# Tuning a nanobody against the UPF0102 protein OSCT_0607

The starting design is a 123-residue nanobody lying across a helix of its target, the Chloroflexota UPF0102 protein OSCT_0607, and reaching onto a neighbouring loop and strand. Every structure below, like every gain or loss, is a computational estimate rather than a measurement.

Target sequence: MPSPRRSLGDFGEAAAHAYLLRQGYRILARNWRCSRGELDLVAQDGDQIVFVEVRTRRSSGPISPEESITPTKRQRLLRLAMIYLDQSDLPSTSACRIDLIAVEVDRQGRVARLDHLISAVEEE

Starting nanobody: QVQLQESGGGLVQPGGSLRLSCAASGFTSSVLLMGWVRQAPGEGREWVSAIIVETDIPYYADSVKGRFTIARDNVKNTLYLLMDSLKSDDTAVYYCARLDVDPNRGFNFKFYWGQGTQVTVSS

Here is the predicted structure of the unmutated complex.
């Protein structure tokens, strides 16, 4: 059964999708899935393939509006990105990056904030 | 001044169909997304469906996928939700929602709700 958090996350992904289109990105895939996991959005920014992680949070909670992607999550996203490129017949040398879009919503489901963090991965 | 007005709710038996409508008026800002949110008695609000206005690409919650269809009539400035194969779990107040962009330095959303329309599915 769907839960309020899951329905809120689906709305956050729709908002992120609309935001990216407004910023001039092309959307290549949404909710792309394979046996190893899923990618929220795959977009194109010029020549770059952009893997977009979408996080949706309630603005009234004790949370930061944006959080860095942990090393563990980063590794999982990078593996999923490689699988995506392979299955889409894109070169493994394709220019790509991982972005984070943080969507904050109030208790009524209204969007209070949207932050787009370009290349939002921790450096080694 | 800006207004979202839902209609088309009612009482229906399980397996039945309804079409919700949402008329929008008075808007001058750029719309990004329109959609439907529902609230069942004693529960939080659940996003049901949304449509990306620029491309008409739809999003559906898993609970309604394959049974509900979202559509727009650009000429009449009207949003629809076609609900088929209704279940008792679909009983809720359904709200039309509209997400606009506020043109300033940051990316800011403006969000609008309608008054809601009741859908009741019972045998």

Numbering is sequential along each chain, with no antibody scheme. The binder's CDR1 and CDR2 cover the target helix from Phe11 to Arg22, while CDR3 reaches target Tyr19, Arg110, Val111 and Leu114. The framework contributes too, with binder Trp47 against target Ser7, Asp10 and Phe11. All changes are in the binder, each made on the running best.

## Variant 1: L33F and I52L

L33F with I52L is predicted to be severely damaging. Originally, binder Leu33 rests on target Phe11, Ala14 and Ala15, and binder Ile52 on target His17 and Ala18. The variant cannot be placed reliably. Alanines let a partner come close to the helix, so there may be little room for a ring or different branching.

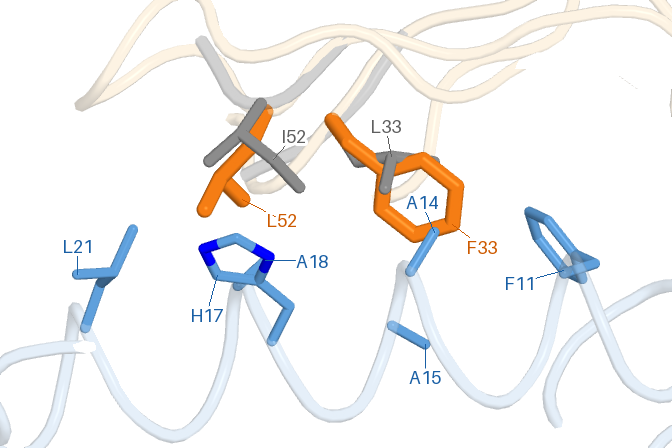
L33F and I52L laid onto the earlier pose near target Phe11, Ala14, His17 and Ala18, with old side chains gray, new ones orange and target residues blue. Here and below, any dashes link polar atoms that lie close in one sampled model; the text counts only contacts that most of the models share.

## Variant 2: L33M, N108T and F109L

With L33M, N108T and F109L, predicted binding is improved, and all three are carried forward. Binder Met33 keeps target Ala14 and Ala15 but leaves Phe11. Binder residue 109 moves from target Leu114 to Arg113, while binder residue 108 has no lasting contact in either form. Framework Trp47 gains a hydrogen bond to the target's Gly109 backbone. Flexible, nonaromatic side chains may settle more easily here, but no single change can be credited.

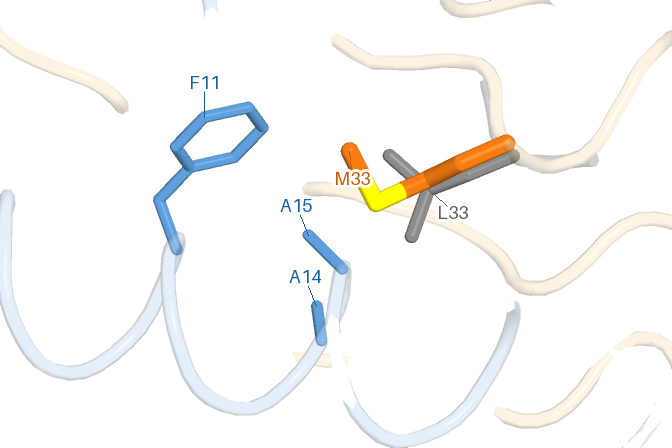
L33M beside target Phe11, Ala14 and Ala15.

## Variant 3: Y59M and F111Q

Y59M plus F111Q greatly reduces predicted binding, leaving no dependable arrangement. In the running best, binder Tyr59 spans target Glu13, Ala14, His17 and Arg30 and hydrogen-bonds to His17, while binder Phe111 lies against target Arg110. Methionine has neither tyrosine's ring nor its hydroxyl, a plausible cost, though the glutamine may contribute.

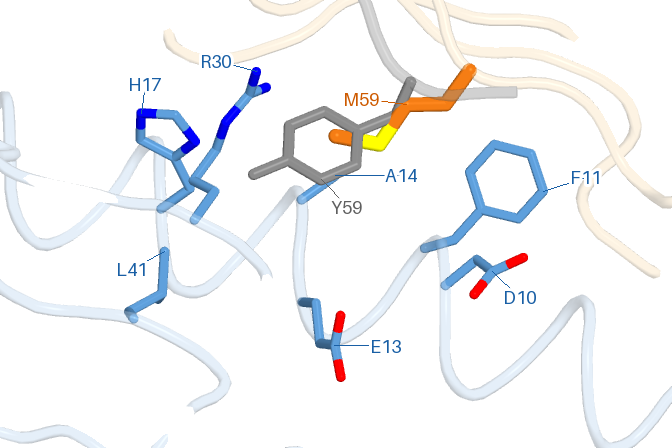
Y59M among target Glu13, Ala14, His17 and Arg30.

## Variant 4: A50L, E54T and L109V

Combining A50L, E54T and L109V is predicted to be strongly deleterious. Beforehand, binder Ala50 grazes target Ala14, binder Glu54 rests on target Leu21, and binder Leu109 on target Arg113. The new complex is too uncertain to read. Leucine could crowd the helix, and the shorter valine could fall short of the strand.

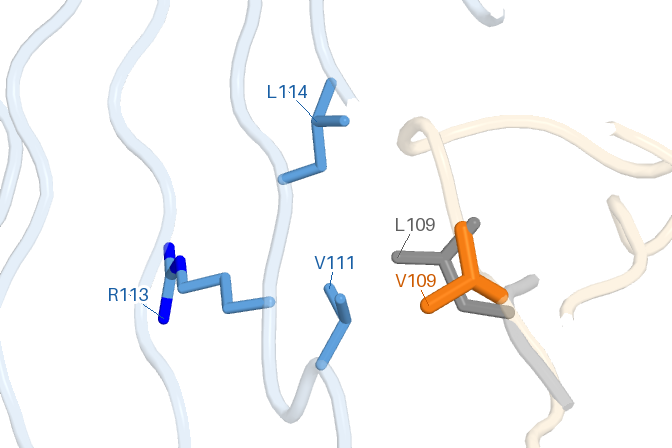
L109V near target Val111, Arg113 and Leu114.

## Variant 5: T55D and F107G

After T55D and F107G, the modelled interface improves, giving a new running best. Binder Thr55 only brushes target Leu21, whereas Asp55 packs against it and hydrogen-bonds to target His17, a natural partner for a carboxylate. Binder residue 107 trades a faint contact with target Gln23 for faint ones with Arg113 and Leu114. The new bond, a more flexible CDR3, or both could explain the gain.

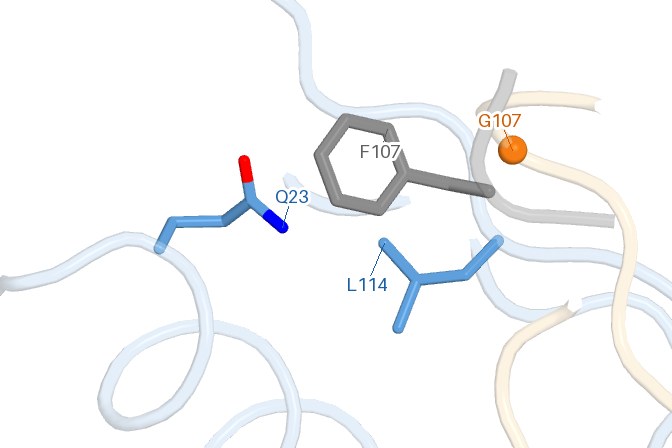
F107G with target Gln23 and Leu114.

## Variant 6: S29T, L99I and L109I

S29T, L99I and L109I together are predicted to be highly damaging. In the running best, binder Ser29 makes a backbone hydrogen bond to target Arg22, binder Leu99 meets target Val111, and binder Leu109 meets target Ala112 and Arg113. No trustworthy placement emerges afterwards. These changes look conservative, but each adds a branch next to the backbone, which may disturb loop shape.

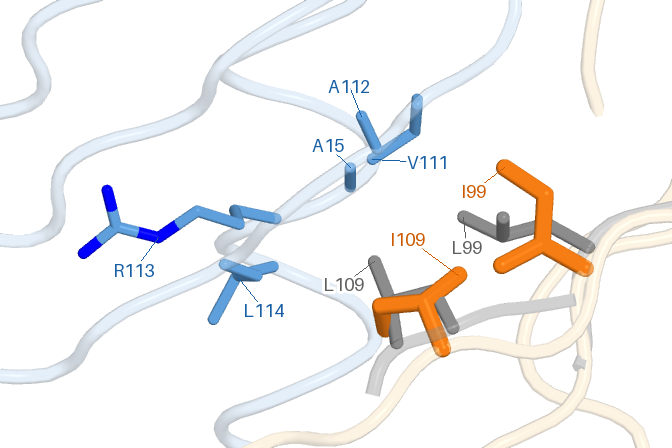
L109I and L99I around target Val111, Ala112 and Arg113.

## Variant 7: E54D and L109F

With E54D and L109F, predicted binding is sharply reduced. Binder Asp54 keeps target Leu21 and adds a salt bridge to Arg22. Binder Phe109 keeps target Arg113 and exchanges Ala112 for Val111 and Leu114. These local contacts do not explain the loss. The cost may lie elsewhere: binder Ala50 and Tyr59 leave target Phe11, and binder Ser29 loses its bond to target Arg22, although binder Met33 and Ser30 respectively pick up those partners.

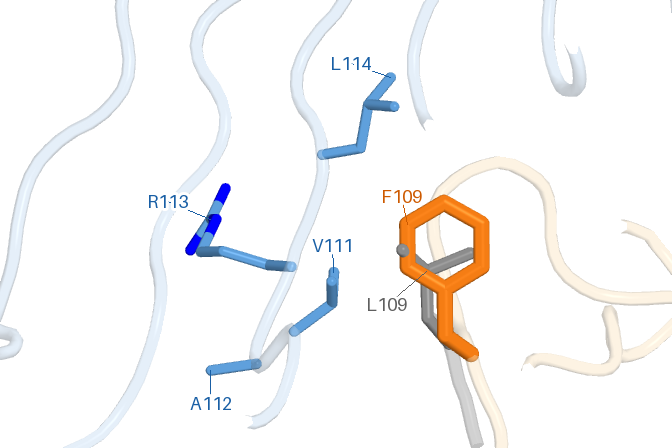
L109F against target Val111, Ala112, Arg113 and Leu114.

## Variant 8: A50P

A50P alone is predicted to be severely deleterious. Binder Ala50 sits against target Phe11 in the running best, and the proline version finds no convincing position on the target. Proline removes a backbone hydrogen-bond donor and restricts geometry, so it may distort the strand leading into CDR2.

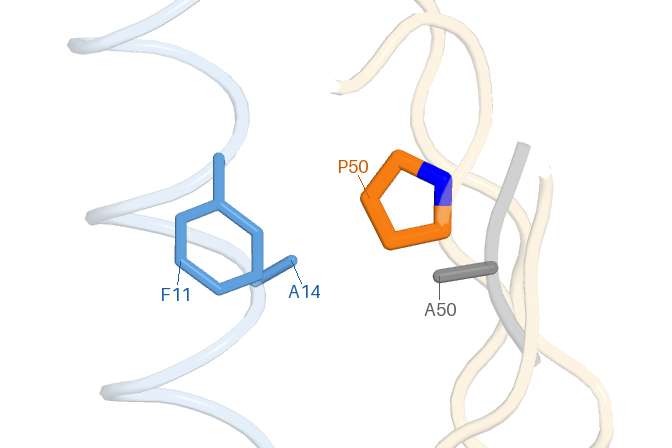
A50P next to target Phe11 and Ala14.

## Variant 9: I52W and F111Y

Under I52W and F111Y, the modelled interface deteriorates drastically, and the new contacts cannot be assigned. Binder Ile52 normally fits among target Ala14, His17 and Ala18, where tryptophan is probably too large. An effect from the added hydroxyl at binder position 111, beside target Arg110, cannot be excluded.

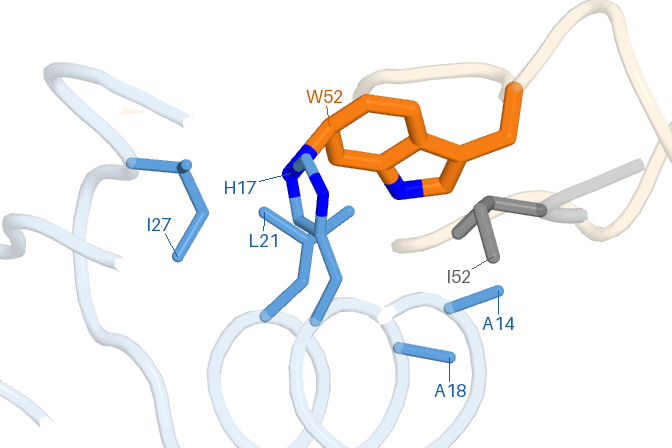
I52W near target Ala14, His17, Ala18 and Leu21.

## Variant 10: L32V, G107Q and L109Y

The set L32V, G107Q and L109Y is predicted to be very damaging, with no well-defined binding mode. It shortens binder Leu32, which covers target Ala18 and Arg22, and enlarges two binder residues facing the target strand from Ala112 to Leu114. Lost helix packing and crowding at the strand are both plausible.

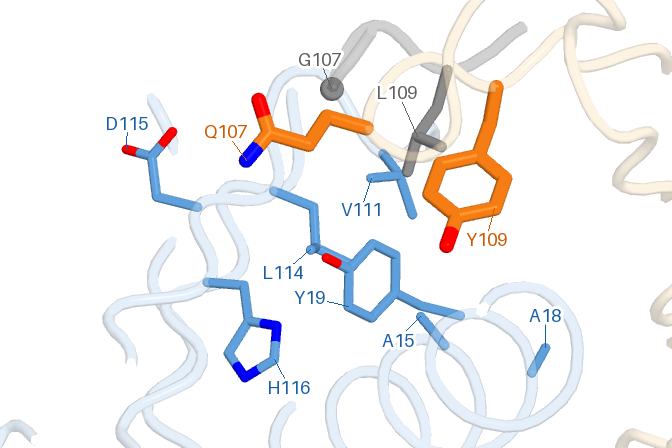
L109Y and G107Q with target Tyr19, Val111 and Leu114.

## Variant 11: F111E

F111E by itself is predicted to be beneficial and joins the running best. Binder Glu111 keeps the packing against target Arg110 and adds a hydrogen bond to the target's Val111 backbone. That bond and the nearby positive charge probably favor a carboxylate. Elsewhere, binder Glu54 gains a salt bridge to target Arg22, while target Arg110 loses binder Trp113 and ends up near the like-charged binder Arg45.

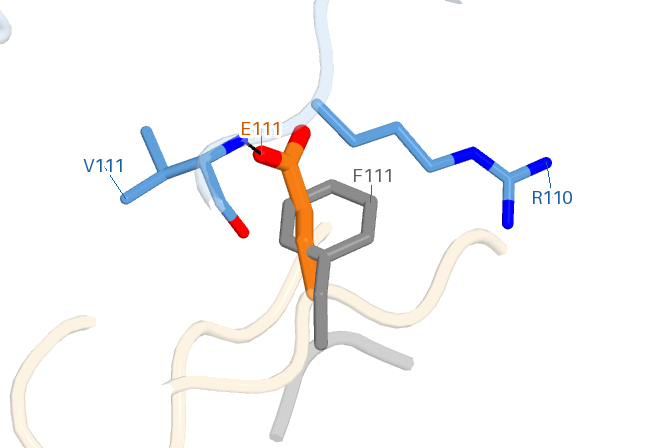
F111E beside target Arg110 and Val111.

## Variant 12: I52L and E54W

Pairing I52L with E54W reduces predicted binding substantially, and the nanobody shifts. Binder Leu52 retains target Ala18 but loses Ala14 and His17. Binder Trp54 gives up target Leu21 and the Arg22 salt bridge without finding a stable partner. Both variants containing I52L fare badly, suggesting that isoleucine's shape matters, though neither isolates it.

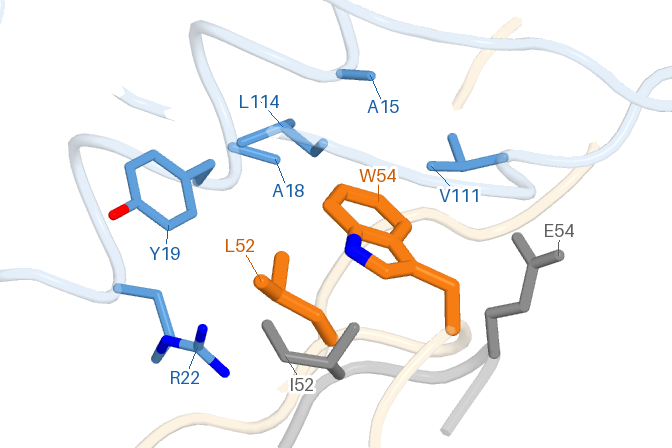
I52L and E54W, with the old binder laid onto the new pose, near target Ala18, Tyr19 and Arg22.

## Variant 13: S30W and L109F

S30W with L109F is predicted to be deleterious. Binder Trp30, like the serine, only skims target Arg22. Binder Phe109 adds target Tyr19 and Leu114, but loses the packing and backbone-to-backbone hydrogen bond that leucine now makes with target Ala112. That backbone pairing may be worth more than the ring's wider reach.

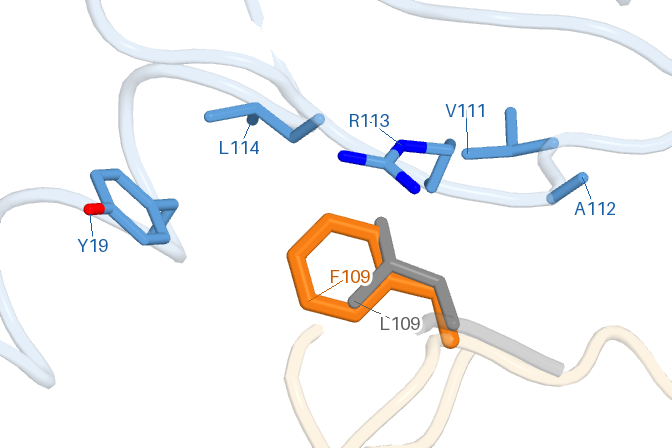
L109F among target Tyr19, Ala112, Arg113 and Leu114.

## Variant 14: L32Y and G107T

With L32Y and G107T, the modelled interface deteriorates severely, and the binder's position becomes uncertain. Tyrosine may overfill the space binder Leu32 occupies by target Ala18 and Arg22. Alternatively, threonine may deny binder position 107 the backbone freedom it uses beside target Arg113 and Leu114.

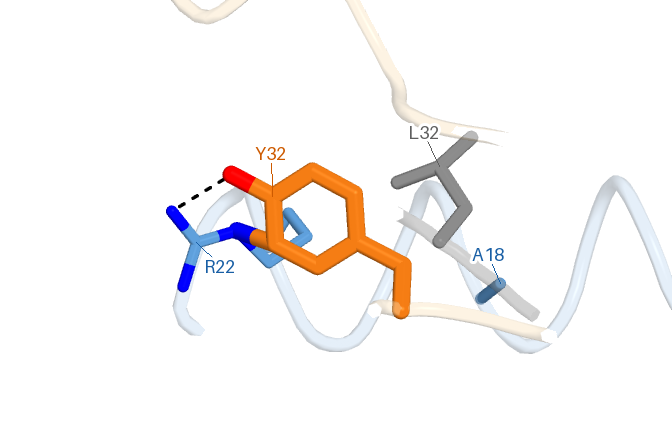
L32Y by target Ala18 and Arg22.

## Variant 15: S30N, E54L and G106P

S30N, E54L and G106P are jointly predicted to be advantageous, and are kept. Binder Asn30 turns a glancing contact with target Arg22 into a hydrogen bond. Binder Leu54 forfeits the salt bridge but packs against target Leu21 and Arg22, whose long side chain offers nonpolar surface. Binder residue 106, previously without a steady partner, now grazes target Arg113. Binder Thr108 also hydrogen-bonds to that arginine, and binder Leu109 reaches target Leu114. Target Arg22 gains packing from binder Val101 but loses a bond to the binder's Val31 backbone. Proline may steady CDR3, but its share is unknown.

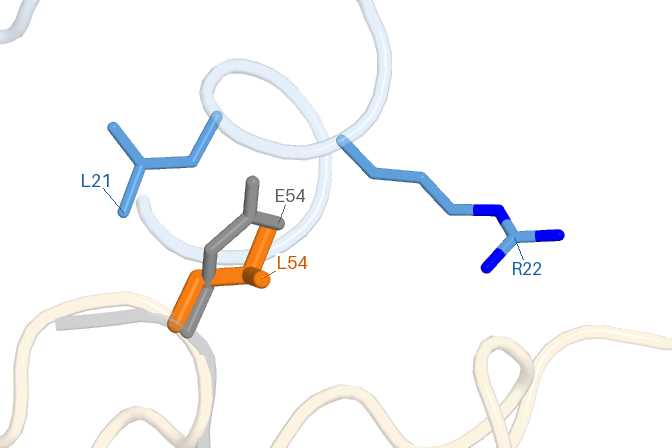
E54L against target Leu21 and Arg22.

## The resulting design

Variant 15 is the overall best, with a confidently modelled interface and predicted binding greatly improved over the start. It carries S30N, L33M, E54L, T55D, G106P, F107G, N108T, F109L and F111E.

Final nanobody: QVQLQESGGGLVQPGGSLRLSCAASGFTSNVLMMGWVRQAPGEGREWVSAIIVLDDIPYYADSVKGRFTIARDNVKNTLYLLMDSLKSDDTAVYYCARLDVDPNRPGTLKEYWGQGTQVTVSS

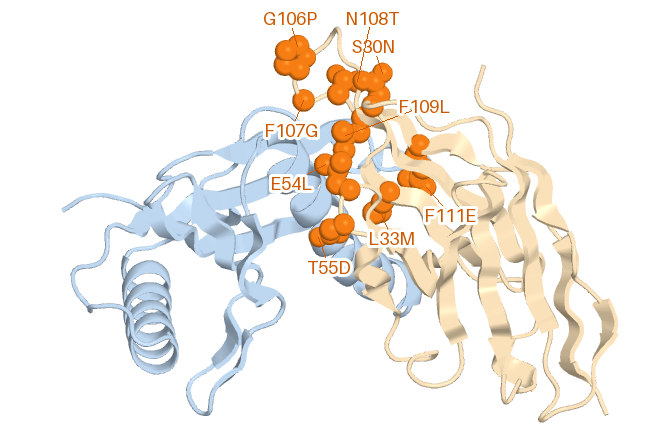
The final complex, with the target pale blue, the binder pale orange and side chains that differ from the start as orange spheres.

## What this target wants

Along the target helix, the predictions favor modest nonpolar side chains: binder Leu32, Met33, Ala50, Ile52 and Leu54. Polar partners border that patch, with binder Tyr59 and Asp55 bonding to target His17, and binder Asn30 and the Ser29 backbone to target Arg22.

At the target's loop and strand, they favor access to the backbone. Binder Gly107 pairs with target Leu114, binder Leu109 with target Ala112, and binder Glu111 bonds to target Val111 beside Arg110. F111E is the only gain shown in isolation.

The predictions argue against proline at binder position 50. Less certainly, because the changes come in groups, they disfavor aromatic rings at binder positions 32, 33, 52, 54 and 109, and replacing binder Ile52, Tyr59, Gly107 or Leu109, even with a close chemical relative.